# A helical minibinder against a Desulfomicrobium helix-turn-helix protein

The starting design is an 87-residue minibinder that rests three helices against its target, a helix-turn-helix protein from Desulfomicrobium. All structures and changes in binding described here come from computation, and none has been measured.

Target sequence: MLELTKTLRTDGLVVISAAIPADRVDAVARAIVDAVEANIPADEVFPESTPGRVLAGARGLRGMTQAALAAVIGVHKSHISGMERGARPIGKGMAKKLGEALDMNWKVFLG

Starting binder sequence: SVHKKYYKEIMKYYSDKDDEFTKKIVKEIKEKGKPITLKNIRKVLYKKFKEKAKKLKEETGEEISEDVLLFIIKVVANMIMEEVESQ

A model of the two together, with the target as the first chain:
Amino acid sequence: MLELTKTLRTDGLVVISAAIPADRVDAVARAIVDAVEANIPADEVFPESTPGRVLAGARGLRGMTQAALAAVIGVHKSHISGMERGARPIGKGMAKKLGEALDMNWKVFLG
Amino acid sequence: SVHKKYYKEIMKYYSDKDDEFTKKIVKEIKEKGKPITLKNIRKVLYKKFKEKAKKLKEETGEEISEDVLLFIIKVVANMIMEEVESQ
């Protein structure tokens, strides 16, 4: 049976703890997230940022084209465009190369 | 470029009056009855930084790309959250 406890943190947040069947964890977690995020006014909705969008933004801040960045890293332009669209994942090794090329903390590219 | 100028303006406001900006953002979130989270910090920053981007467009005629805007917000929000957690 579901047992639910609540613990108040010093920052005013509440920790909710429950023992639930393992096959129900995702459904319960989604319900908690949905409830916490309720009442956000529509005019406060903003675009989500994917790793690809982060890359496009970082490249744009440095004023580099996809082709220029690809040349610096030593890959074809399609690698950059694929990563920015989300068609190609950004792994740790690639994130480090991007960080060096863009002079930024490589961890920003890991989602 | 307009992106570099925008970034400098944002970082100038955030620099070395180092807890004042964070306190203002945190106060705004608390006044709405919301928890202090990266998501809520990013939402407040988005509204403020869009306003600054609009003013910069009026001055330069060039728009700030949404991807660059969101990247800058990610950086600043992480800095704010680290400051909050260190207190």
């Amino acid at each position: 049976m579901l047992e639910l406890t609540k613990t108040l943190r010093t920052d005013g947040l509440v920790v909710i703890s429950a023992a639930i069947p393992a096959d129900r964890v995702d459904a319960v977690a989604r319900a908690i997230v949905d409830a916490v995020e309720a009442n956000i006014p529509a005019d406060e909705v903003f675009p989500e940022s994917t790793p690809g969008r982060v890359l496009a933004g970082a490249r744009g801040l440095r004023g580099m084209t996809q082709a220029a960045l690809a040349a610096v890293i030593g890959v074809h332009k399609s690698h950059i465009s694929g990563m920015e669209r989300g068609a190609r994942p950004i792994g740790k090794g690639m994130a480090k190369k991007l960080g060096e090329a863009l002079d930024m903390n490589w961890k920003v590219f890991l989602g | 470029s307009v992106h570099k100028k925008y970034y400098k303006e944002i970082m100038k406001y955030y620099s070395d009056k180092d807890d004042e900006f964070t306190k203002k953002i945190v106060k705004e979130i608390k006044e709405k009855g919301k928890p202090i989270t990266l998501k809520n910090i990013r939402k407040v920053l988005y509204k403020k930084f869009k306003e600054k981007a609009k003013k910069l467009k009026e001055e330069t005629g060039e728009e700030i790309s949404e991807d660059v805007l969101l990247f800058i917000i990610k950086v600043v929000a992480n800095m704010i959250m680290e400051e909050v957690e260190s207190q």

In the binder's first helix, His3 and Tyr7 lie against target Leu61. From the second, Arg42, Lys43 and Tyr46 gather around target Phe46. The third runs along a target helix, with binder Asp67 forming a salt bridge to target Arg53, and binder Val68, Phe71 and Lys74 covering a largely nonpolar patch that includes target Val54, Gly57, Leu61 and Val108.

Each mutant is made from the running best, initially the starting design, and compared with it.

## Around target Phe46, Pro47 and Val108

Would mutating binder Lys43 to Leu and Leu70 to Tyr be expected to raise or lower binding?

Lower it, most likely, so neither mutation is kept. Lys43 lay against target Ile40 and Phe46, and Leu70 against target Pro47, but the mutant has no reliably modelled position on the target. A bulky tyrosine may crowd the loop carrying Pro47, though its effect cannot be separated from the loss of the lysine.

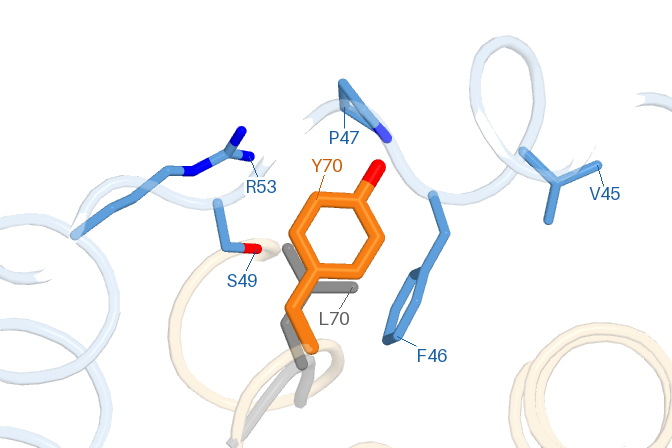
Binder Leu70 to Tyr near target Phe46, Pro47 and Ser49, with the old side chain in gray, the new one in orange and target residues in blue. In every panel, a dashed line is a polar contact in that particular model; the description keeps to bonds found in a majority of the models.

Does binder Tyr46 to Trp tend to improve or spoil binding?

It seems to do neither in the predictions, and Tyr46 stays. Like tyrosine, tryptophan covers target Phe46 and Pro47. It also reaches target Glu44 and hydrogen-bonds to the backbone of target Asp43 and Val45. Other contacts come and go, with binder Lys74 leaving target Val108, so gains and losses may cancel. Either aromatic ring appears to suit this site.

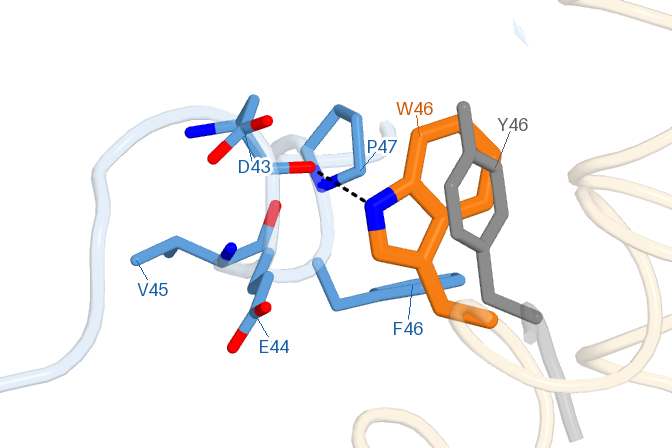
Binder Tyr46 to Trp beside the target stretch from Asp43 to Pro47.

Binder Lys34 to Glu with Lys74 to Pro: good idea or bad idea for binding?

Bad idea; predicted binding drops, and the pair is discarded. Lys34, in a loop, only grazed target Ile40, while Lys74 lay across target Val54 and Val108. The mutant's placement is too uncertain to show new contacts. Proline lacks a backbone NH and could disrupt the third helix, but the charge reversal may contribute too.

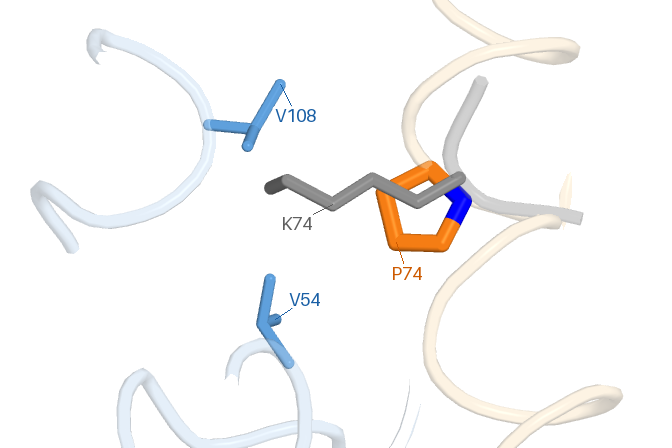
Binder Lys74 to Pro near target Val54 and Val108, with the mutant laid onto the earlier design's pose.

## Target Leu61 and the flank near Ile40

Relative to the running best, which way should binder Lys4 to Glu move binding?

Upward, most likely, and this mutant becomes the running best. The lysine in the first helix hardly reached target Leu61, whereas glutamate settles against it. Farther away, binder Lys34 now meets target Asn39 and Ile40, and binder Pro35 meets target Ala38. Leu61 is next to the positively charged target Arg62, so an acid is plausibly a better neighbor than a lysine.

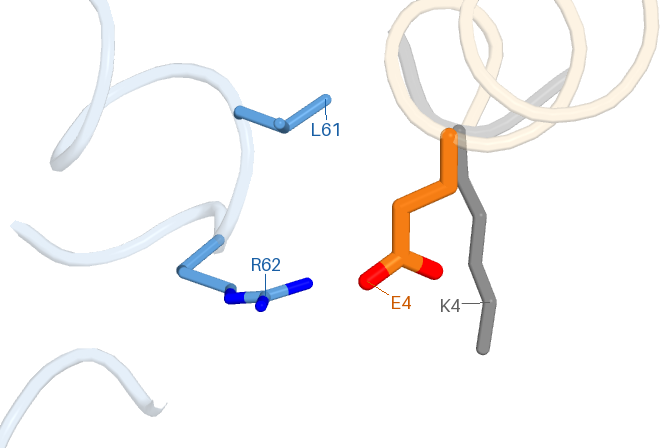
Binder Lys4 to Glu beside target Leu61 and Arg62.

Taken alone, does binder Lys34 to Glu tend to help or harm binding?

It tends to harm predicted binding, so Lys34 remains. Glutamate gives up the lysine's hold on target Asn39 and Ile40 and finds no lasting partner. Nearby contacts go too, including a salt bridge from binder Lys39 to target Glu37. This flank of the target carries Glu37, Asp43 and Glu44, which may repel an added negative charge.

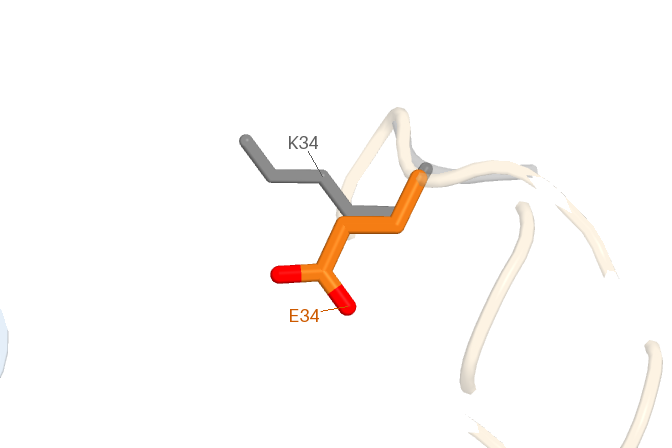
Binder Lys34 to Glu, with the old binder laid onto the new pose and no target residue near enough to draw.

How about binder Lys34 to Leu, Tyr46 to Arg and Phe71 to Ile together: good idea or bad?

Bad idea; predicted binding falls steeply, and all three are dropped. Lys34 touched target Asn39 and Ile40, Tyr46 covered target Glu44, Phe46 and Pro47, and Phe71 spanned the patch from target Val54 to Val108. No dependable arrangement emerges for the mutant. Altering three contact sites at once may be too much, and no single mutation can be blamed.

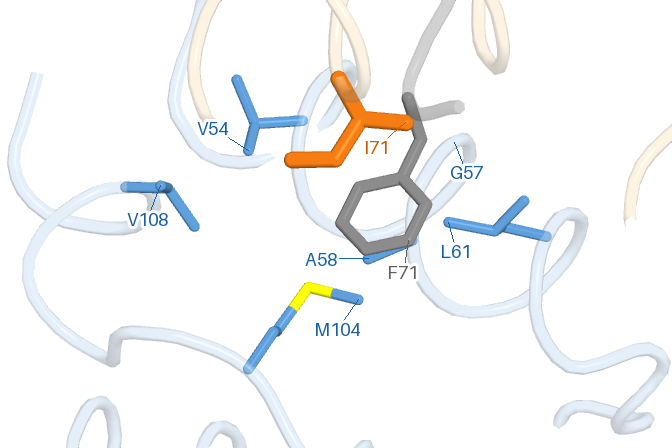
Binder Phe71 to Ile among target Val54, Gly57, Ala58, Leu61, Met104 and Val108.

Would binder Tyr7 to Glu be expected to strengthen or weaken binding?

Weaken it, most likely, so Tyr7 is retained. Glutamate still touches target Leu61, but the binder shifts. Its Ile72 comes onto Leu61, while its Lys32 and Lys34 leave target Ile40 and its Pro35 leaves target Ala38. A broad ring probably seats the first helix on the leucine better than a flexible, charged chain does.

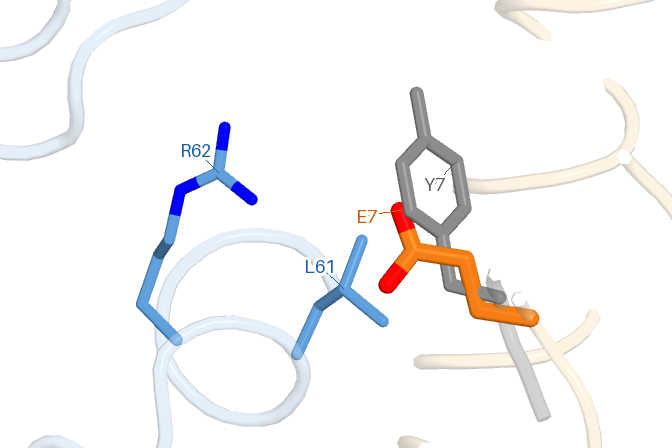
Binder Tyr7 to Glu next to target Leu61 and Arg62.

Does shortening binder Glu4 to Asp tend to improve binding or spoil it?

Neither, as far as the predictions show, and Glu4 stays. The shorter aspartate has no persistent contact with the target, and binder His3 also slips off target Leu61. Since this costs so little, the earlier gain at position 4 may owe more to charge than to packing on the leucine.

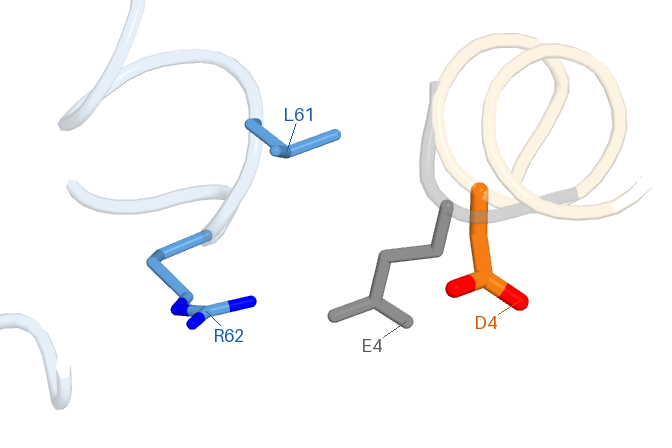
Binder Glu4 to Asp near target Leu61 and Arg62.

## Along the binder's third helix

Binder Asp67 to Asn, Phe71 to Val and Ile73 to Thr: good or bad for binding?

Good; predicted affinity rises, and all three mutations enter the running best. Asn67 hydrogen-bonds to target Arg53 in place of the old salt bridge. Val71 keeps target Val54, Gly57, Ala58 and Met104 but no longer reaches target Leu61 or Val108. Thr73 touches target Phe46, where isoleucine had no regular partner. New salt bridges also join binder Glu4 to target Arg62 and binder Lys32 to target Glu44.

A smaller side chain at position 71 may let the helix sit more snugly over the target's glycine and alanine, although the credit belongs to the set as a whole.

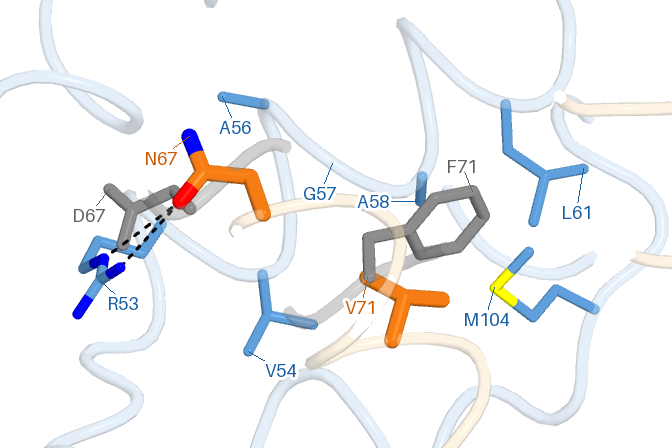
Binder Phe71 to Val and Asp67 to Asn facing target Arg53, Val54, Gly57, Ala58 and Met104.

Should binder Tyr7 to Arg with Lys74 to Arg raise or lower binding?

Lower it, most likely, and the running best stands. Arg7 loses the tyrosine's contact with target Leu61. Arg74 preserves the lysine's packing on target Val54 and Val108 and its hydrogen bond to the Val108 backbone, adding bonds to target Ser49 and the Leu110 backbone. Yet the binder moves, and the salt bridge between its Glu66 and target Arg53 breaks. Extra hydrogen bonds do not guarantee a better design. The loss of Tyr7 is a plausible cause, given the glutamate result there, but Arg74 is not tested alone.

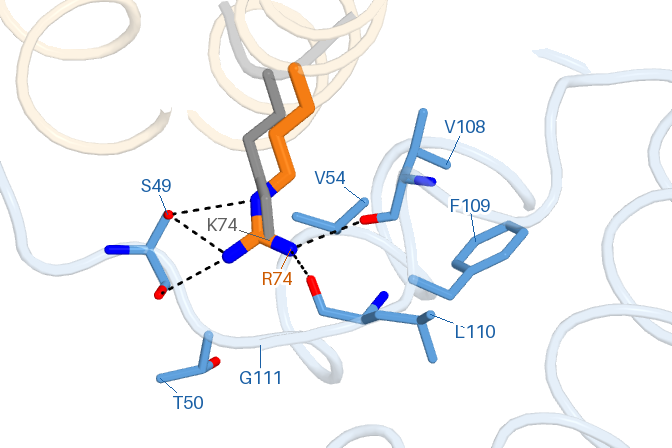
Binder Lys74 to Arg among target Ser49, Val54, Val108 and Leu110.

Does binder Glu66 to Pro with Leu70 to Phe tend to improve or spoil binding?

It tends to spoil predicted binding severely, so both are set aside. Glu66 paired with target Arg53, and Leu70 nestled against target Phe46, Pro47 and Ser49. The mutant cannot be placed with confidence. Proline removes the charge and may distort the helix, while phenylalanine may overfill the leucine's space. Both mutants with a ring at position 70 fare poorly, though each carries another mutation.

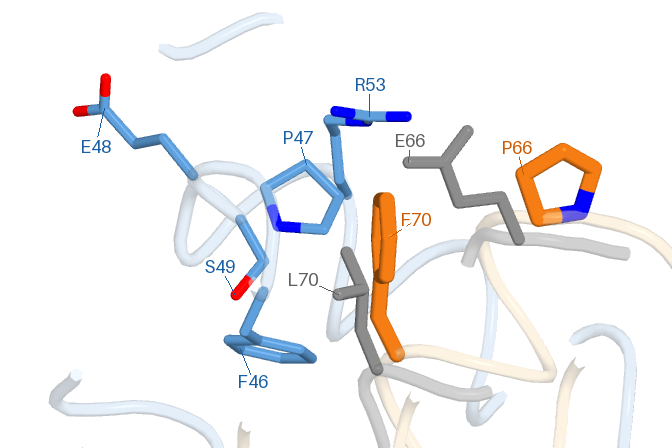
Binder Leu70 to Phe and Glu66 to Pro near target Phe46, Pro47, Ser49 and Arg53.

Binder Asn78 to Ile: good idea or bad idea?

Good idea; computed affinity goes up, making this the running best. Asparagine only brushed target Lys107 and Val108, and isoleucine rests against both. A nonpolar side chain probably suits the valine and the hydrocarbon stem of the lysine, extending the helix's hydrophobic face. Among other rearrangements, binder Lys74 gains a hydrogen bond to the backbone of target Leu110, and binder Arg42 gains one to target Ser49.

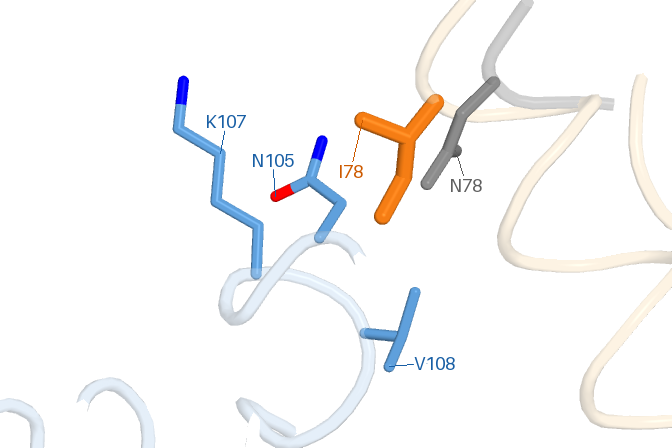
Binder Asn78 to Ile beside target Asn105, Lys107 and Val108.

Would binder Val68 to Ile be expected to raise or lower binding?

Lower it, most likely, so Val68 stays. Both side chains lie against target Gly57 and Leu61, and the contacts do not explain the decline. One possibility is that the helices approach so closely over the glycine that even one extra carbon is unwelcome.

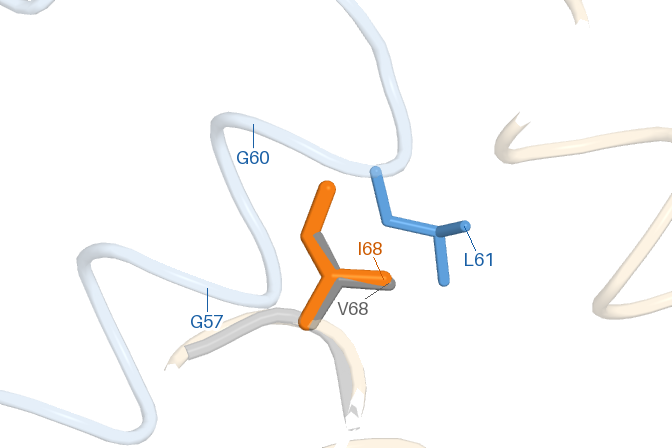
Binder Val68 to Ile facing target Gly57, Gly60 and Leu61.

## The target's Phe46 loop and Met104

Do binder Arg42 to Met and Lys50 to Leu tend to help or hinder binding?

They tend to help, by prediction, and both join the running best. Met42 keeps the arginine's contact with target Phe46 but gives up the hydrogen bond to target Ser49. Neither residue at position 50 holds on to the target, and binder Leu70 trades target Pro47 for Val54. Methionine may be a better nonpolar partner for the phenylalanine ring, but the contacts offer little explanation, and either mutation could be responsible.

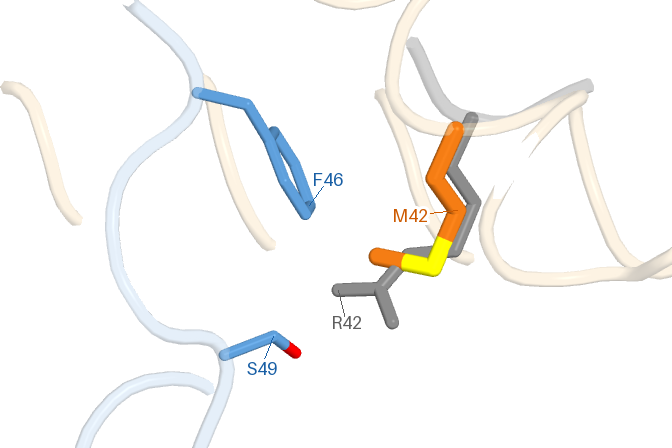
Binder Arg42 to Met near target Phe46 and Ser49.

Binder Met42 to Phe with Glu66 to Asn: a good move or a bad one?

A bad one; predicted binding drops sharply, and neither is kept. Phe42 leaves target Phe46 and merely skims target Pro47. Asn66 loses both the salt bridge to target Arg53 and the glutamate's contact with Pro47, and binder Leu70 comes off target Phe46. Both mutants that replace Glu66 suffer large losses, suggesting that its charge matters, although neither isolates it.

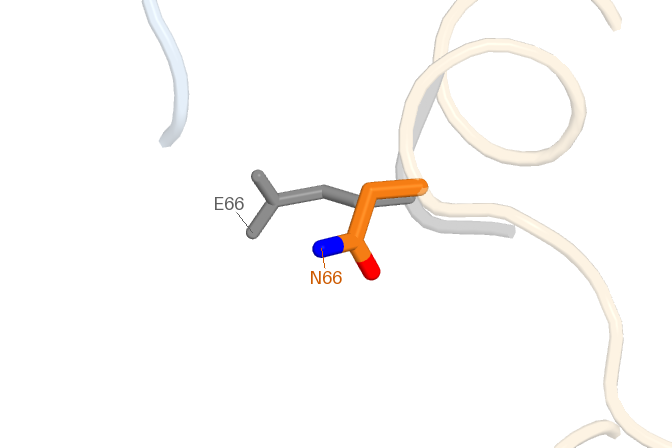
Binder Glu66 to Asn, with the old binder laid onto the new pose and no target residue close enough to show.

Would binder Asp18 to Lys with Val75 to Met be expected to raise or lower binding?

Neither; it would likely leave binding about the same, so the running best is unchanged. Position 18 has no stable target contact with either charge. Met75 keeps the valine's contact with target Met104 and extends to target Val108. There appears to be room for the longer chain, but the pair brings no clear benefit.

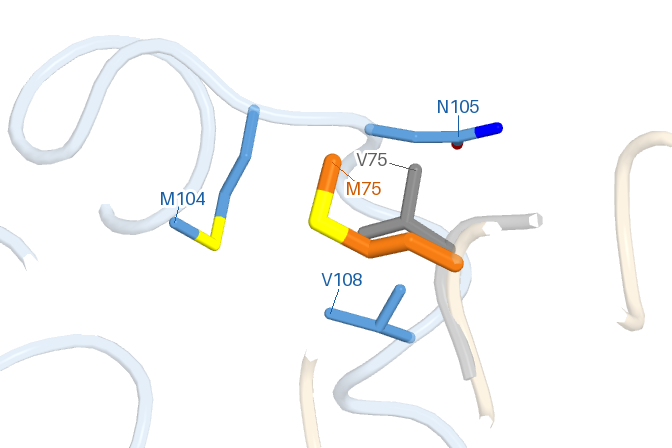
Binder Val75 to Met beside target Met104, Asn105 and Val108.

## The whole interface

The best design overall carries Lys4 to Glu, Arg42 to Met, Lys50 to Leu, Asp67 to Asn, Phe71 to Val, Ile73 to Thr and Asn78 to Ile. It is predicted to bind far better than the starting design, and its interface is modelled with confidence.

Final binder sequence: SVHEKYYKEIMKYYSDKDDEFTKKIVKEIKEKGKPITLKNIMKVLYKKFLEKAKKLKEETGEEISENVLLVITKVVAIMIMEEVESQ

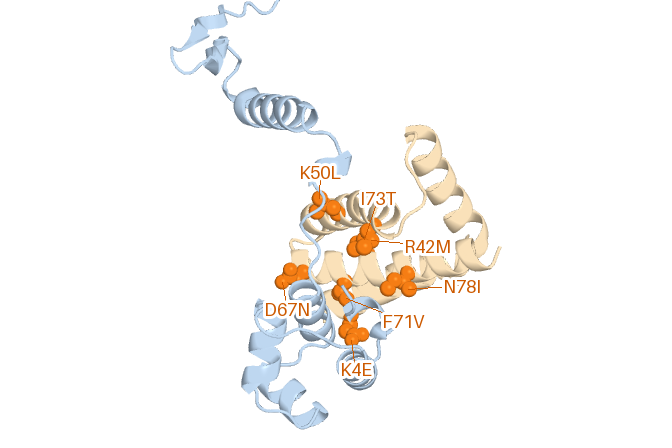
The whole final complex, with the target in pale blue, the binder in pale orange and the side chains that differ from the start as orange spheres.

What does this target want from a binder?

The predictions favor a helix with a compact nonpolar face. Binder Val68 and Val71 sit over target Gly57, Leu70 fits between target Phe46 and Val54, Val75 meets target Met104, and Ile78 covers target Lys107 and Val108. On either side, they favor an aromatic ring at binder position 7 against target Leu61, and tyrosine or tryptophan at binder position 46, alongside Met42, against target Phe46.

Around this core, the favored polar groups complement the target. Binder Glu66 and Asn67 engage target Arg53, an acid at binder position 4 faces target Arg62, and binder Glu82 pairs with target Lys107. Binder Lys34 forms a salt bridge with target Asp43, while binder Lys74 hydrogen-bonds to the backbone of target Val108 and Leu110.

The predictions argue against glutamate at binder positions 7 and 34 and isoleucine at 68. With less certainty, because these mutations come in combinations, they also discourage arginine at 7, aromatic rings at 42 and 70, replacing Glu66, and placing proline in the third helix.